# Design review: a minibinder against ScpB

The target was the SMC-Scp complex subunit ScpB from Bacteroidota.

Target sequence: MLKKVDILNFITDFRKAPNQIKSLAEITAHLKLENEGTLLPLLEEMKSLRTLREVEKDGERAFQVTAK

Starting binder sequence: SEEEDDSGLSPDEKRDRLVIRTLRKILIVFKKFVLKTESVREVRIALKIIQKIAKKLRKKITKKALKRFDLIVDVIKILVKVEISDLLK

Computed backbone of the complex, before any changes:
């Protein structure tokens, strides 16, 4: 079962940089999901909690951690 | 690991790097804890302990490192917010 914390743990991998941007495709692939369908409601919930914000990366939807 | 001291960094800059590395290690351990833990109470207790440690570490860094330090602390707090949200569903 996919949880919001699984998404957050991937996005906040600080080995490269503390404020990484991950595309929808990158998140889907990392979590080994067949498609983004189960991911999208969780991402919208995390945006409502003000824990993620949506940005554009290489012409596609992407997300990064925010405290705002 | 020891080669980070050869770049002409001041003592303050070296200390900033060490403190940030320590806080990043705390975040890594906490992420593993959150994945295993199903108790809201345990998550909140762990956050309080980390915040006490972070408060002490924060006194040791310069103003230049505060933004990076505070971002990592914010990620820890956000992780708790998300974990509690998952556990209450």
């Amino acid at each position: 079962m996919l949880k919001k914390v699984d998404i957050l743990n991937f996005i906040t991998d600080f080995r490269k940089a503390p404020n990484q941007i991950k595309s929808l495709a990158e998140i889907t692939a990392h979590l080994k999901l067949e498609n983004e369908g189960t991911l999208l409601p969780l991402l919208e919930e995390m945006k409502s909690l003000r824990t993620l914000r949506e940005v554009e990366k290489d012409g596609e939807r992407a997300f990064q951690v925010t405290a705002k | 690991s020891e080669e980070e001291d050869d770049s002409g960094l001041s003592p303050d800059e070296k200390r900033d790097r060490l403190v940030i590395r320590t806080l990043r290690k705390i975040l890594i351990v906490f992420k593993k804890f959150v994945l295993k833990t199903e108790s809201v109470r345990e998550v909140r207790i762990a956050l309080k302990i980390i915040q006490k440690i972070a408060k002490k570490l924060r006194k040791k860094i310069t103003k230049k490192a505060l933004k990076r330090f505070d971002l990592i602390v914010d990620v820890i707090k956000i992780l708790v917010k998300v974990e509690i949200s998952d556990l209450l569903k």

All structures and binding effects described here were computed rather than measured.

## Helix 1 and helix 3 of the binder

The first variant, p.Lys31Phe, replaced a helix 1 lysine that lay against target Asn9 and hydrogen-bonded to target Thr12. Its predicted effect was to weaken binding. The complex could not be modelled reliably, so the missing hydrogen-bond donor was only a plausible cause. The starting design remained the template, the best design so far and the basis for the next variant.

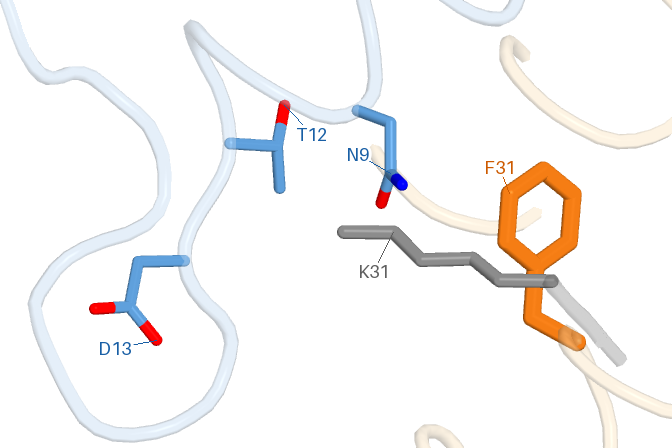
Binder edit p.Lys31Phe, with the old side chain in gray, the new in orange, and target Asn9, Thr12 and Asp13 in blue. Throughout, dashed lines are the polar contacts of just the one model drawn; the text counts only contacts that most of the models share.

In helix 3, p.Arg68Glu reversed the charge of a residue with no stable target contact. This form was predicted to perform far better than the template, and replaced it. The glutamate made no stable contact either, so contacts did not explain the gain, though longer-range electrostatics may have contributed.

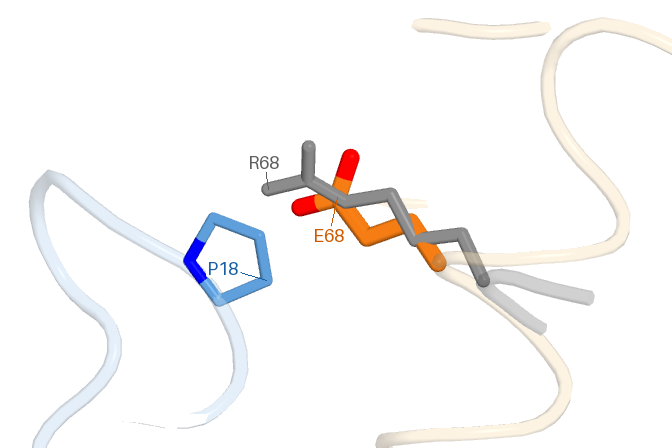
Binder edit p.Arg68Glu, shown with target Pro18.

The variant p.Leu35Gln+p.Val82Glu changed a leucine that grazed target Val5, Asp6 and Asn9, and a valine seated against target Lys4, Val5, Leu8 and Thr51. Predicted binding suffered greatly, and neither edit was kept. The glutamate formed a salt bridge with target Lys4 but lost Val5 and Thr51, while the glutamine only brushed target Asn9. A charge probably suited the valine's largely nonpolar site poorly, although the edits were not tested separately.

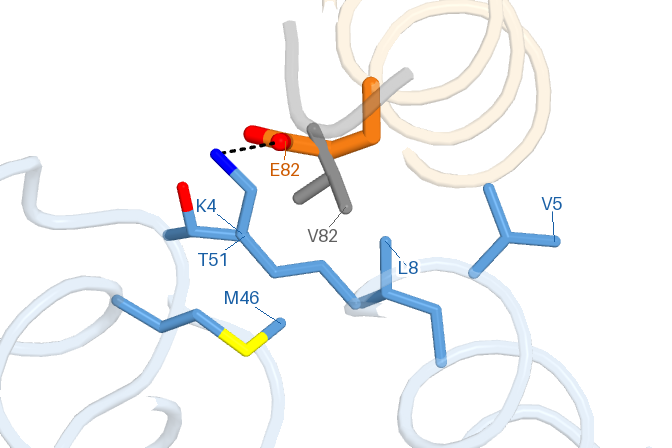
Binder edit p.Val82Glu among target Lys4, Val5, Leu8, Met46 and Thr51.

Next, p.Lys31Phe was repeated on the Glu68 template, where the lysine also hydrogen-bonded to the backbone of target Asn9 and Thr12. What it did to computed binding was weaken it sharply, and it was dropped. The ring rested on target Val5 and Asn9, apparently a poor exchange for those hydrogen bonds.

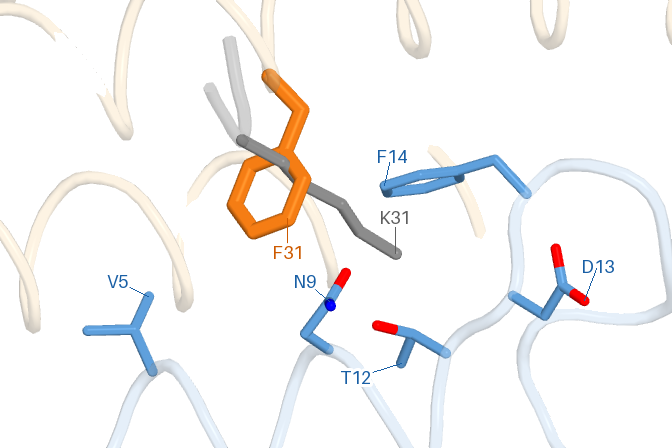
Binder edit p.Lys31Phe beside target Val5, Asn9, Thr12 and Phe14.

## The target's Phe14 loop and the helix before it

The edit p.Ile72Asn replaced a helix 3 isoleucine that had no lasting contact with the target. The asparagine form performed better in the prediction and became the template. Binder Asn72 met target Pro18 and binder Ile28 reached target Phe14, while binder Asp74, Leu79 and Lys81 gave up contacts. A closer fit against the loop may have outweighed those losses.

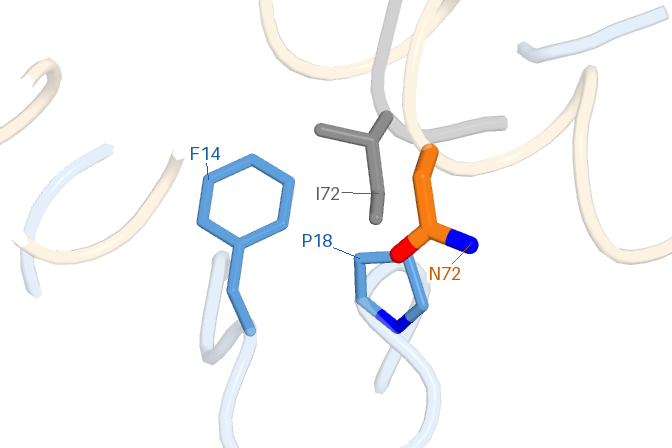
Binder edit p.Ile72Asn with target Phe14 and Pro18.

On helix 1, p.Leu35Val shortened a side chain that now leaned on target Val5 and Asn9. Predicted binding was essentially unaffected, and the template stood. The valine retained target Asn9, and binder Asn72 picked up target Phe14. The leucine's extra reach seemed dispensable.

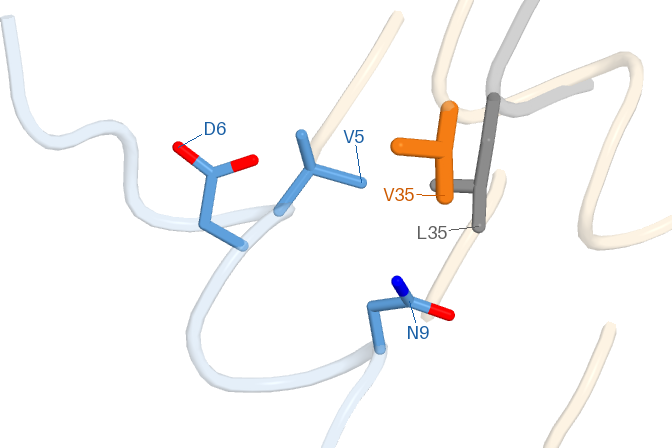
Binder edit p.Leu35Val near target Val5, Asp6 and Asn9.

In p.Ile76Phe+p.Lys89Gln, the outgoing isoleucine touched target Phe14, whereas the terminal lysine had no regular partner. The predicted effect was to strengthen binding, and both edits entered the template. Binder Phe76 lay against target Phe14, and binder Gln89 skimmed target Lys4. Binder Leu79 and Lys81 also gained contact with target Leu8 and Thr51, respectively. Aromatic packing, less repulsion near target Lys4, or both could have been responsible.

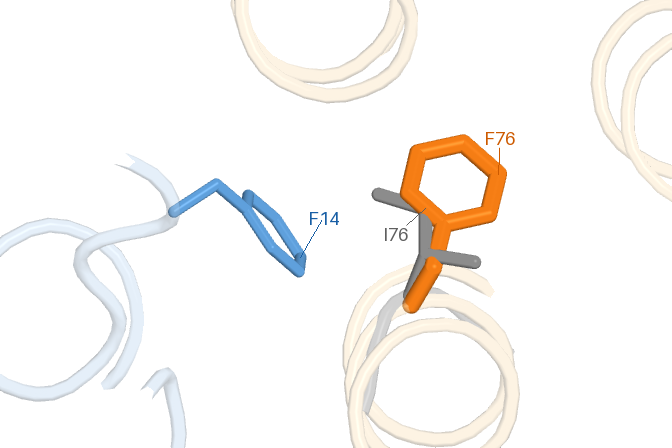
Binder edit p.Ile76Phe beside target Phe14.

The variant p.Lys31Trp replaced a lysine that by now bonded to both backbone and side chains of target Asn9 and Thr12, and lay along target Asn9 and Phe14. The tryptophan form was computed to perform far worse than the template and was discarded. It touched target Val5 and hydrogen-bonded to Asn9, but the bonds to the target's backbone and Thr12 disappeared. A rigid indole probably could not reproduce the bonding of a flexible chain tipped with an ammonium group.

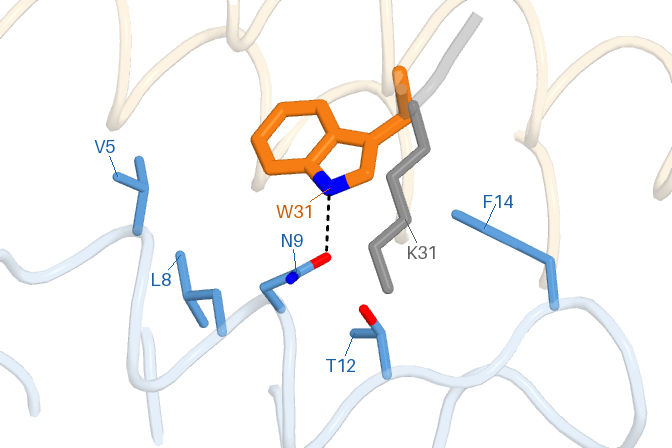
Binder edit p.Lys31Trp among target Val5, Leu8, Asn9, Thr12 and Phe14.

With p.Asn72Phe+p.Glu83Arg, the edits fell on an asparagine resting on target Pro18 and a glutamate just within reach of target Val5. Modelled binding was about the same, so neither was adopted. The phenylalanine spread across target Phe14, Ala17 and Pro18, and the arginine settled on target Val5. Binder Arg24 traded its packing on target Phe14 for hydrogen bonds to the loop's backbone. The contacts did not explain why wider coverage brought no benefit.

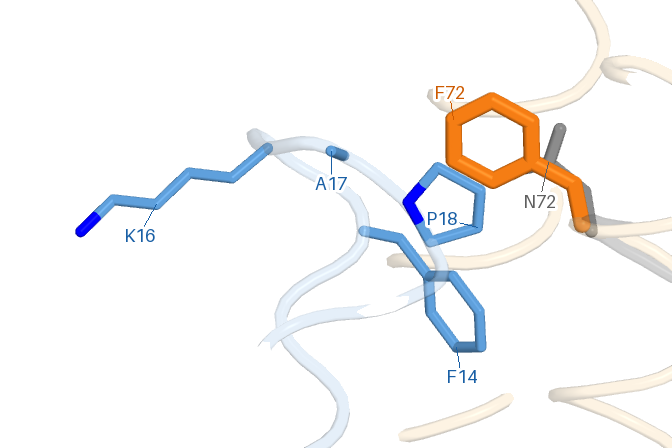
Binder edit p.Asn72Phe with target Phe14, Lys16, Ala17 and Pro18.

The edit p.Lys31Arg put a different cation in place of the lysine bonded to target Asn9 and Thr12. It weakened predicted binding greatly, and the lysine stayed. Arginine preserved most of the contacts but lost the bond to the backbone of target Asn9, and binder Asn72 and Val75 parted from target Pro18 and Val65, respectively. Charge alone appeared insufficient, perhaps because the broad guanidinium group shifted the fit.

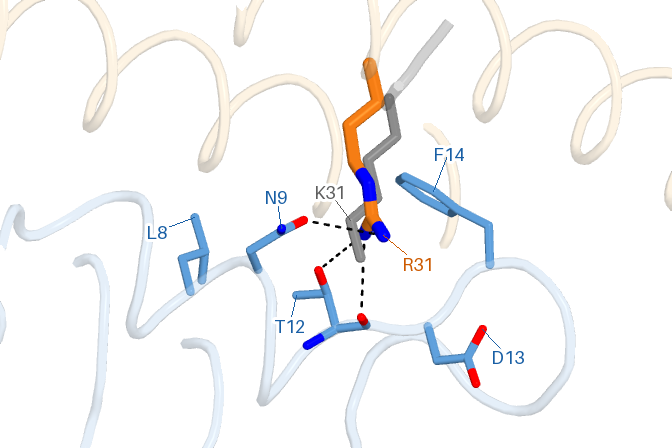
Binder edit p.Lys31Arg beside target Asn9, Thr12 and Phe14.

## The contact face of binder helix 3

The variant p.Leu71Met exchanged a leucine lying on target Pro18 and Asn19. In the prediction, it performed on a par with the template, which was retained. Methionine touched the same residues, suggesting that either nonpolar chain could serve.

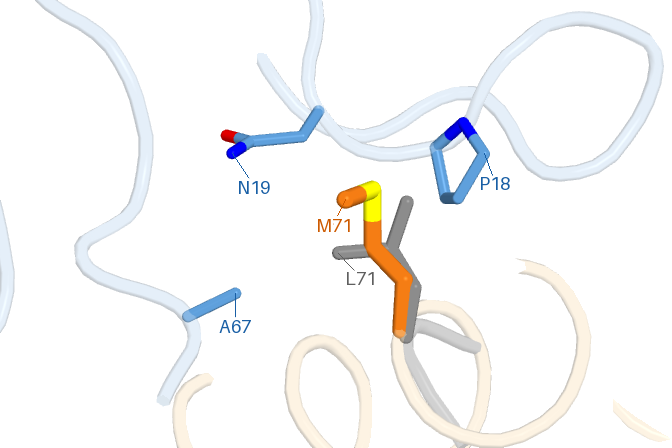
Binder edit p.Leu71Met near target Pro18, Asn19 and Ala67.

Further along, p.Ile78Tyr+p.Asp86Leu replaced an isoleucine set against target Thr51 and Val65, and an aspartate that formed a salt bridge with target Lys4 and hydrogen bonds to the backbone of target Lys4 and Val5. Computed binding suffered badly, and the pair was rejected. The tyrosine only grazed target Thr51 and Lys68, the leucine hardly reached target Val5, and binder Val82 lost target Lys4 and Val5. Tyrosine may have been too bulky, and leucine could not cap the start of the target helix as a carboxylate can, but their separate effects were unknown.

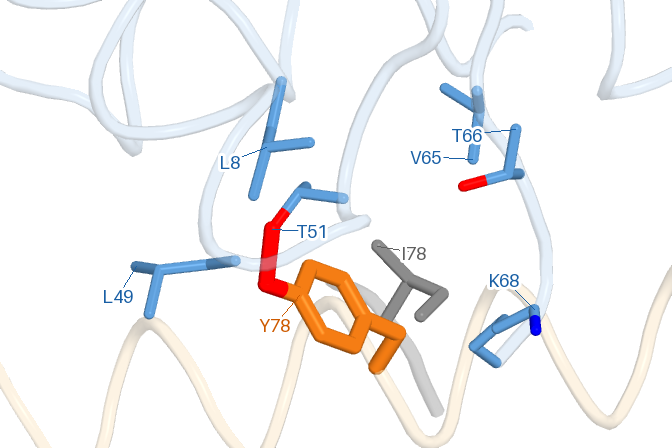
Binder edit p.Ile78Tyr among target Leu8, Thr51, Val65 and Lys68.

The edit p.Val75Tyr enlarged a valine nestled among target Thr12, Phe14, Pro18 and Val65. Its modelled effect was to weaken binding severely, so the valine remained. Tyrosine kept those neighbours and added target Asn19, but binder Lys31 lost hydrogen bonds to target Thr12 and the Asn9 backbone. The ring likely crowded the site enough to disturb that polar network.

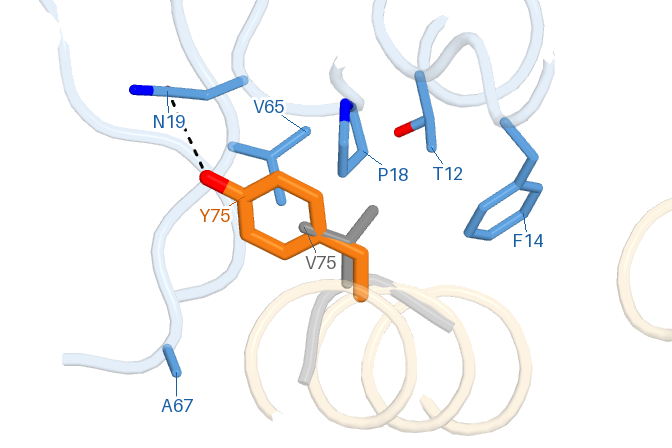
Binder edit p.Val75Tyr among target Thr12, Phe14, Pro18, Asn19 and Val65.

## Positions facing target Asn9, Pro18 and Thr51

In p.Leu35Val+p.Leu71Pro, the first leucine had touched target Val5 and Asn9, and the second target Pro18 and Asn19. This form was predicted to roughly match the template and was not carried forward. Valine kept both partners, proline only brushed target Pro18, and binder Asp86 lost its salt bridge to target Lys4. Both positions seemed tolerant, despite proline's tendency to disrupt helices.

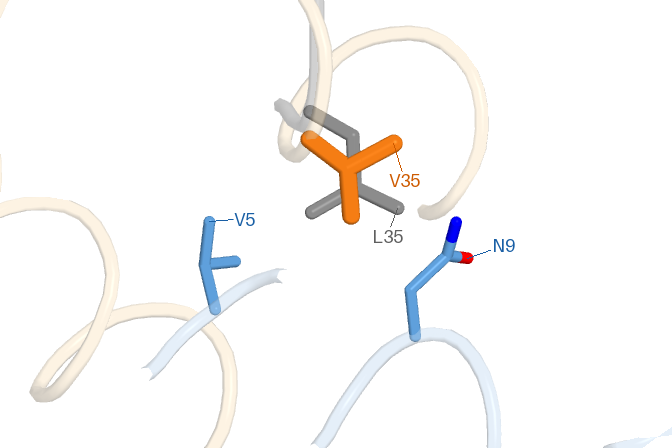
Binder edit p.Leu35Val with target Val5 and Asn9.

The variant p.Lys31Glu reversed the charge of the lysine that bonded to target Asn9 and Thr12 and touched Phe14. Predicted binding suffered heavily, leaving the template unchanged. Glutamate retained only the contact with target Phe14, presumably because a carboxylate cannot donate hydrogen bonds to the oxygens that lysine had engaged.

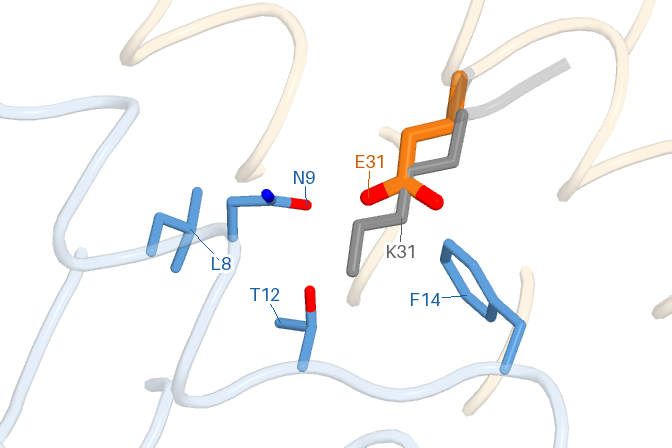
Binder edit p.Lys31Glu beside target Leu8, Asn9, Thr12 and Phe14.

The edit p.Lys81Ala trimmed a helix 3 lysine that leaned on target Thr51. It left computed binding about as it was, and was not adopted. Alanine made no persistent contact, binder Ile78 lost target Thr51, and binder Asp86 lost its packing and salt bridge with target Lys4. Those interactions probably contributed little.

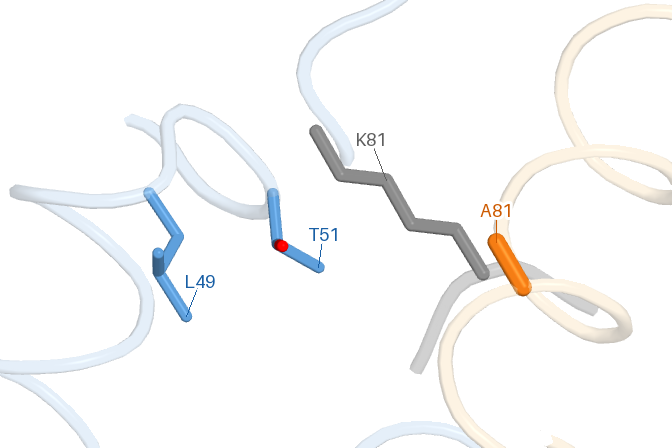
Binder edit p.Lys81Ala near target Leu49 and Thr51.

## The whole interface

The best design overall carried p.Arg68Glu+p.Ile72Asn+p.Ile76Phe+p.Lys89Gln and was predicted to bind far better than the start.

Final binder sequence: SEEEDDSGLSPDEKRDRLVIRTLRKILIVFKKFVLKTESVREVRIALKIIQKIAKKLRKKITKKALKEFDLNVDVFKILVKVEISDLLQ

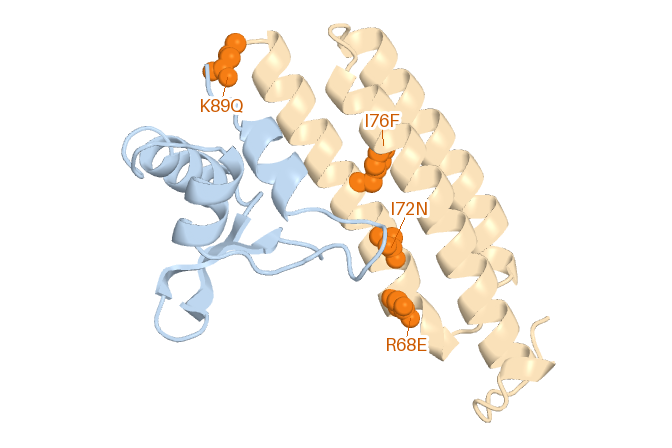
The final complex, with the target in pale blue, the binder in pale orange and side chains that differ from the start as orange spheres.

The predictions most clearly favored lysine at binder position 31, hydrogen-bonded to target Asn9 and Thr12. Aromatic residues, glutamate and even arginine all fared worse. They also favored a compact valine over tyrosine at position 75, beside the target's Phe14 loop. In the best design, binder Arg24, Leu27, Ile28 and Phe76 helped surround that phenylalanine, and binder Asn72 met target Pro18. Glutamate was strongly preferred to arginine at binder position 68, without any stable contact.

On the less certain evidence of paired edits, the predictions favored binder Phe76 with a neutral Gln89, aliphatic residues at 78 and 82, and Asp86 against the backbone of target Lys4 and Val5. That argued for avoiding a large ring at 78, a charge at 82 and a nonpolar residue at 86. Binder positions 35, 71 and 81 accepted smaller or similar side chains with little predicted change, and appeared to offer the most freedom.